Interviewer: The target is a phosphoribosyltransferase domain-containing protein from Candidatus Nomurabacteria: MNDLNSIGQKVNQFVIEHQAELADFDLVIGVSRGGLIPAALIAAKLDKPLIAAYIDRQNKVYLDKPEWIKDKKVLLVDDICRTGLTLSLIKKLAEEASPSLLKTFTLFCLSKSSFKTDYTTIIETDIKLPWD

The starting binder is a nanobody, numbered sequentially along its chain: QVKLEESGGGLVQAGRSLRLSCAASEHFSSIGAMGWFRQAPGKERESVAVIAVSGSFTSYADSVKGRFTISRDNAKKTLYLQMNSLKPEDTAVYYCAADDIRRDLWTSWGQGTQVTVSS

How does it sit?

Designer: All structures and effects here are computed, not measured. CDR3 makes most of the contact. Its D104 hydrogen-bonds to the target backbone from R82 through T86, where a loop enters a helix, and its I101 rests against target I55, L85, T86 and L89. Binder V50, F57, D99 and W106 gather around target L85.

Interviewer: Would A33V+D99N make the binder better?

Designer: Probably, yes, and this design becomes the parent sequence. In CDR1, the larger V33 still grazes target L85 and now just reaches L89. In CDR3, neutral N99 stays against target L85 but drops the aspartate's hydrogen bond to T83, while binder D104 loses one to target T86. Added hydrophobic reach or the removal of a charge beside a leucine may help, but I can't separate them.

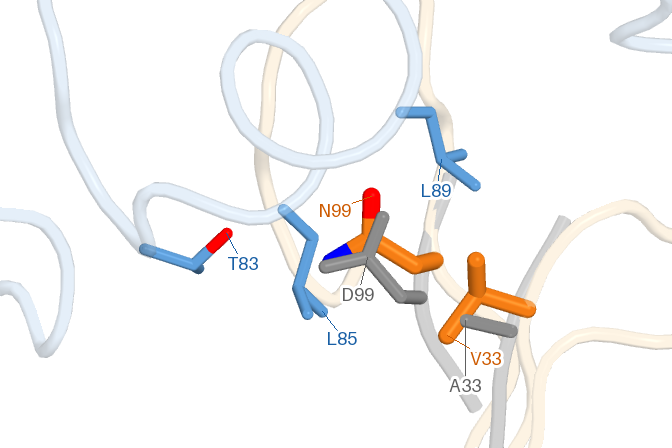
A33V+D99N is shown with old side chains gray, new ones orange, and target T83, L85 and L89 blue. Each close-up shows one of several predicted models, with close polar atoms joined by dashes; the description keeps to bonds found in a majority of the models.

Interviewer: Would S30H+V50F+N99S be preferred over the parent sequence?

Designer: No, neither is predicted to bind better, so the parent stays. Contact thins between binder position 30 and target Q58, and between position 99 and target L85. In CDR2, F50 keeps the contact with target L85, while F57 shifts from that leucine to L89. Binder D104 adds a backbone hydrogen bond to target T83, so gains and losses may cancel.

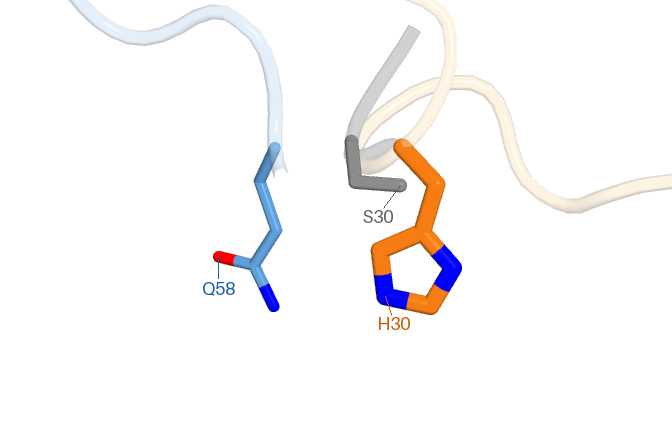
S30H is shown beside target Q58.

Interviewer: Is binding gained or reduced with V50S?

Designer: Neither; predicted binding is unchanged, and valine stays. The small, polar serine only brushes target L85, where valine sits snugly, which suggests that this contact contributes little.

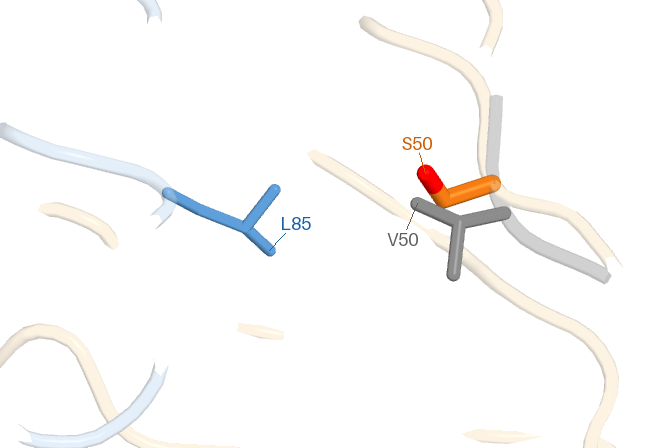
V50S is shown with target L85.

Interviewer: In what direction, if any, would D104N move binding?

Designer: Sharply downward, in the prediction. Aspartate hydrogen-bonds along target R82 through T86, whereas the asparagine design cannot be placed reliably. Backbone NH groups at the start of a helix suit a negative carboxylate, so a neutral amide of similar size is probably a poor substitute.

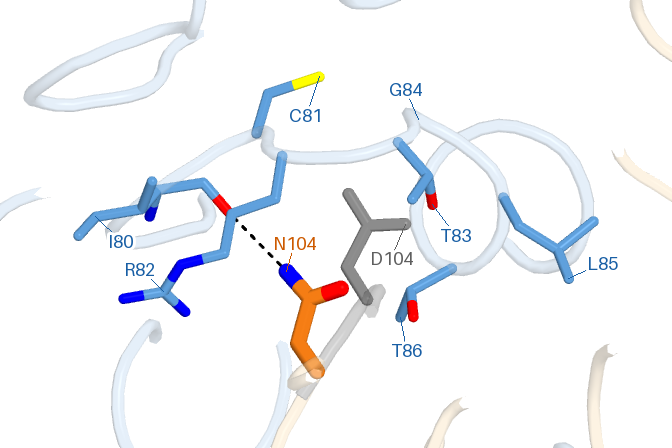
D104N is shown with target I80 through T86.

Interviewer: Would G55S+F57Y+I101L help or hurt the interaction?

Designer: It is predicted to help, and all three mutations join the parent sequence. In CDR2, S55 gains light contact with target L89 and K92, and Y57 covers L89 as well as L85. Binder L101 keeps its backbone hydrogen bonds to target N59 and T86 and its packing against I55, N59 and L89, while adding L85 and T86. Fuller coverage of the helix's hydrophobic face may explain the combined gain.

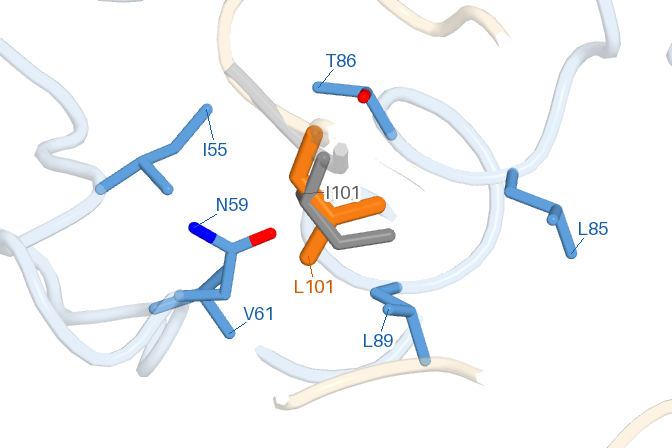
I101L is shown among target I55, N59, V61, L85, T86 and L89.

Interviewer: Would S29E+Y57F+L101A improve the binder?

Designer: Probably not; it looks far worse. Binder A101 retains the backbone hydrogen bonds but no longer packs against target I55, L85, T86 or L89. Binder F57 trades target L85 for K92, and E29 loses a faint touch on target Q58. I suspect the space left by the short alanine, though that mutation isn't isolated.

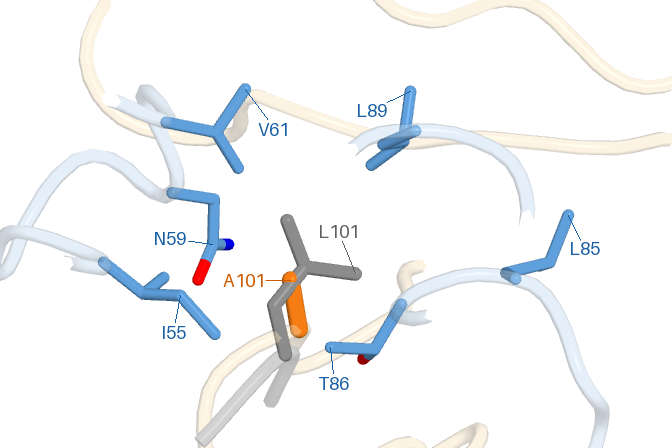
L101A is shown with target I55, N59, V61, L85, T86 and L89.

Interviewer: Would S29A+L101Y be preferred for engaging the target?

Designer: No, the parent sequence is expected to bind far better. No dependable pose emerges for this design. Binder S29 only skims target Q58, while L101 is nestled between target I55 and the helix, where a bulky tyrosine may not fit.

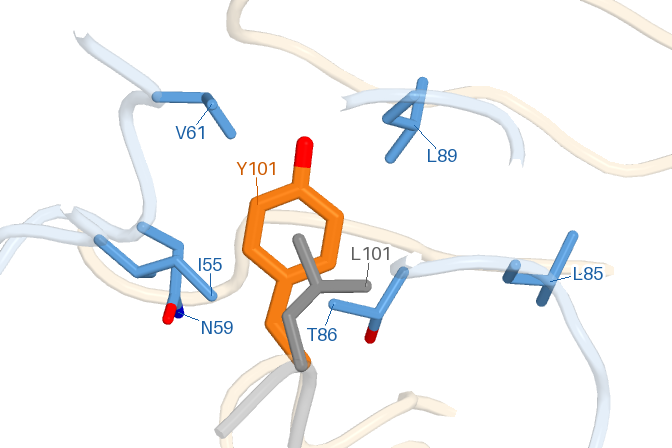
L101Y is shown amid target I55, N59, V61, L85, T86 and L89.

Interviewer: Does Y57F+D100S+W106F gain or lose binding?

Designer: It loses predicted binding. Binder F106 still lies against target T83 and L85, but binder positions 57, 99 and 101 all lose their packing on that leucine. Target N59 also loses a light contact from binder position 100 and a backbone hydrogen bond from L101. The interface seems to loosen in several places.

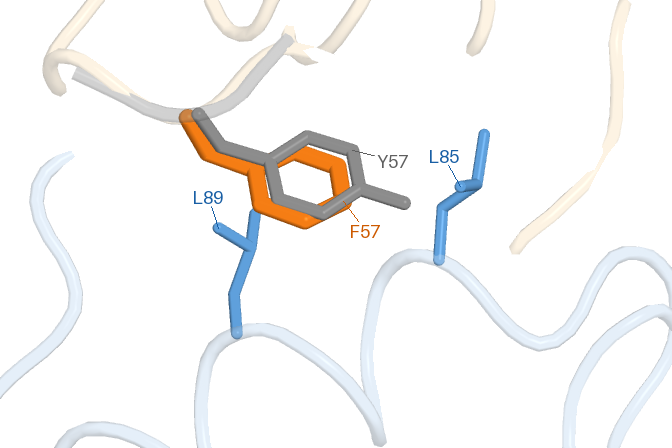
Y57F is shown with target L85 and L89.

Interviewer: Which way, if any, would D104H move binding?

Designer: Steeply downward, as modelled. No trustworthy arrangement replaces the aspartate's hydrogen-bond network. Histidine is larger and usually neutral, so it probably matches the target loop in neither shape nor charge.

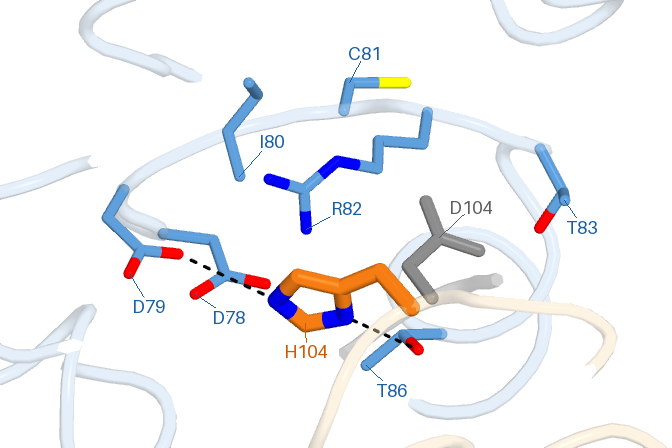
D104H is shown with target D78 through T83 and T86.

Interviewer: Would N99L+D104W help or hurt?

Designer: It is predicted to hurt badly, leaving the binder's placement uncertain. Leucine's side chain cannot make the hydrogen bond that N99 forms with target T83 in the current parent sequence. Tryptophan puts a large ring system where the carboxylate meets the loop, which is probably damaging enough, given the other mutations there.

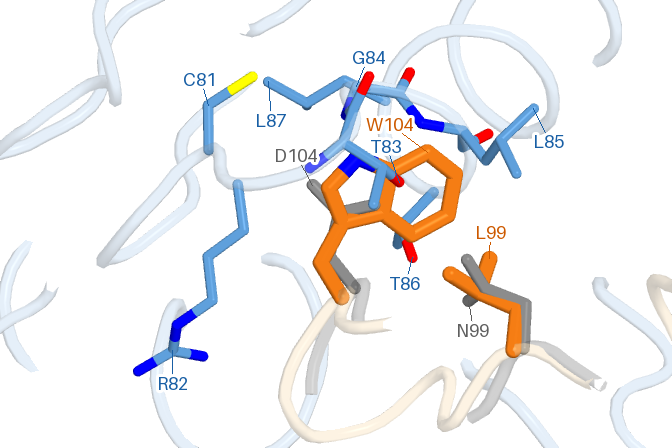
N99L+D104W is laid onto the parent's pose, with target C81 through L87.

Interviewer: Would V50L+D104Y make a better binder?

Designer: Probably not; it looks much worse. There is no reliable pose to inspect. Leucine preserves the hydrophobic character of binder position 50, so the likelier cause is tyrosine, whose bulky, neutral ring is unlikely to reproduce aspartate's hold on the target backbone.

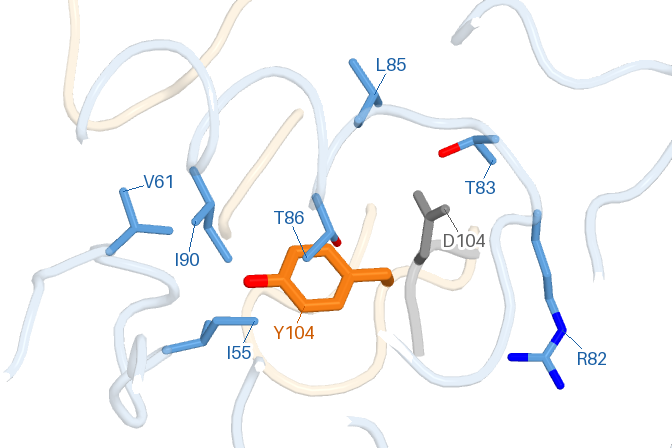
D104Y is laid onto the parent's pose, with target I55, V61, R82, T83, L85, T86 and I90.

Interviewer: Would Y57F+D100G be favored over the parent sequence?

Designer: No, the parent is predicted to bind better. Without its hydroxyl, binder residue 57 keeps target L89 but loses L85. Binder G100 grazes target N59 as the aspartate does, and binder S30 gains a backbone hydrogen bond to that asparagine. This design alone can't apportion the loss.

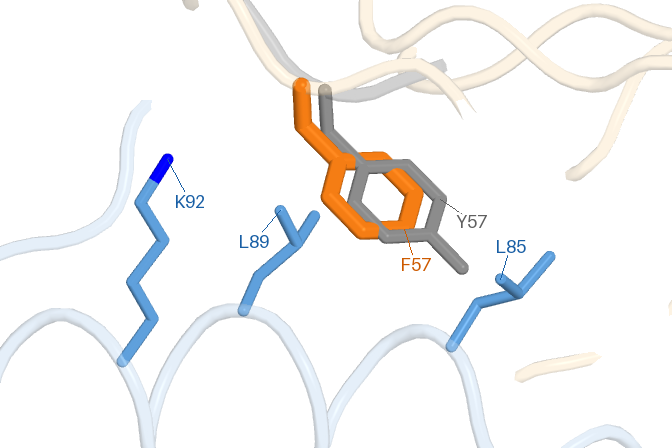
Y57F is shown beside target L85, L89 and K92.

Interviewer: Is binding gained or reduced with D100G alone?

Designer: Reduced, by the prediction, so the previous loss needn't come from Y57F. The light touch on target N59 persists and the bond from binder S30 appears again, so the contacts don't explain it. Glycine may make CDR3 too flexible.

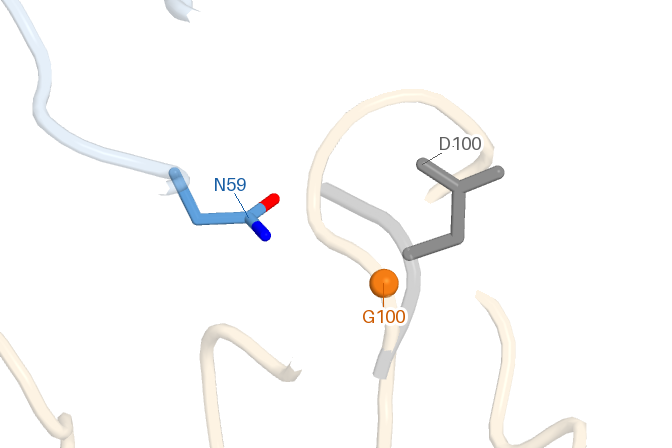
D100G is shown with target N59.

Interviewer: Where would D104N move binding in the current parent sequence?

Designer: Far downward again, as computed. Once more there is no credible pose, suggesting that the added packing around target L85 and L89 cannot compensate for losing the carboxylate.

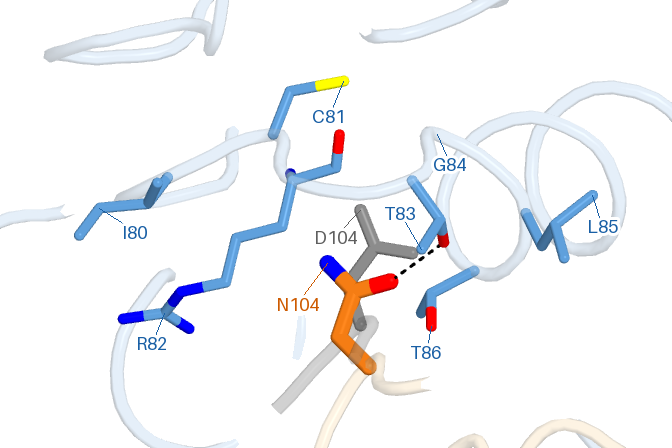
D104N is shown beside target I80 through T86.

Interviewer: Would F28I help or hurt?

Designer: It is predicted to help greatly, and it enters the parent sequence. Neither side chain at this CDR1 position makes consistent target contact. However, target N59 gains backbone hydrogen bonds from binder I31 and N99, plus packing from V33. The smaller, branched isoleucine may let CDR1 settle differently, bringing its neighbors onto the target.

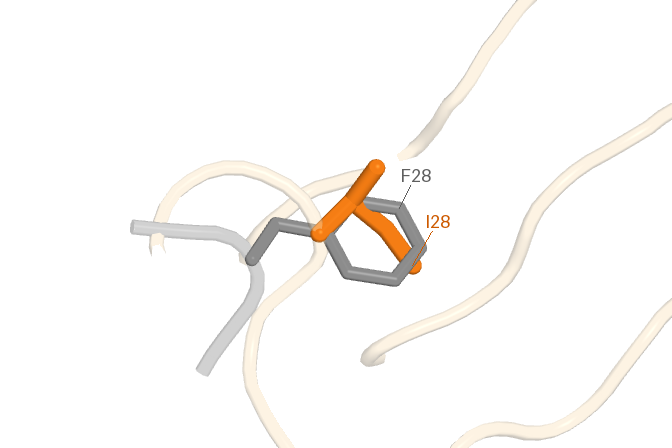
F28I is shown with no target residue near enough to draw.

Interviewer: Would S30T+I31L make the binder better?

Designer: Probably not; it looks far worse, and the parent sequence stays. Binder T30 loses serine's light contacts with target R57 and Q58. Binder L31 merely brushes target N59, without the backbone hydrogen bond, and V33 no longer packs there. Both mutations are conservative, but altered branching near the backbone may reshape CDR1.

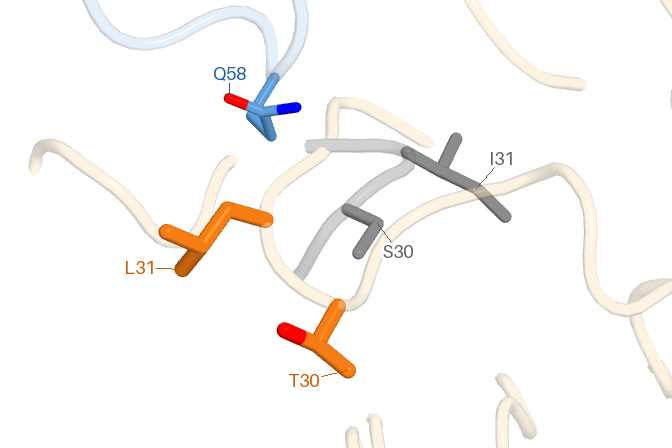
S30T+I31L is shown with target Q58, the parent binder laid onto the new pose.

Interviewer: Which design is best overall?

Designer: F28I+A33V+G55S+F57Y+D99N+I101L, which has a confidently modelled interface and is predicted to bind far better than the start. Its sequence is: QVKLEESGGGLVQAGRSLRLSCAASEHISSIGVMGWFRQAPGKERESVAVIAVSSSYTSYADSVKGRFTISRDNAKKTLYLQMNSLKPEDTAVYYCAANDLRRDLWTSWGQGTQVTVSS

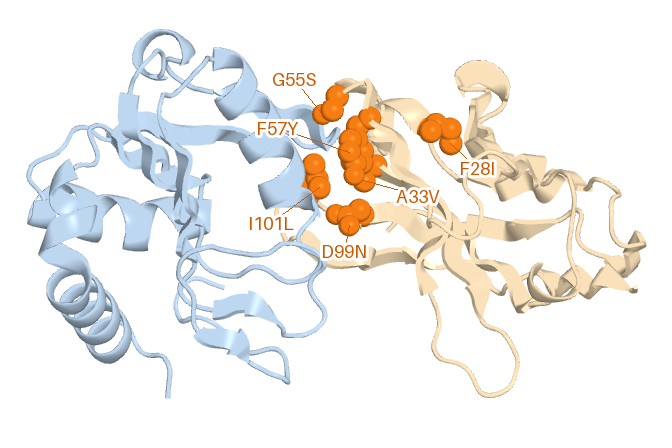
The final complex is shown with the target pale blue, the binder pale orange, and side chains that differ from the start as orange spheres.

Interviewer: What does this target want from a binder?

Designer: Above all, the predictions favor aspartate at binder position 104, facing the target backbone from R82 through T86. They also favor a medium-sized aliphatic side chain at 101, with leucine bridging target I55 and the helix. Binder Y57 and W106 cover target L89 and L85 respectively, though their individual value is unresolved, and position 50 looks tolerant. In CDR1, they favor I28, which appears to help binder I31, V33 and N99 engage target N59.

They argue against replacing D104, even with asparagine, and against glycine at 100. With less certainty, because other mutations come along, they disfavor alanine or tyrosine at 101. The S30T+I31L pair also looks best avoided.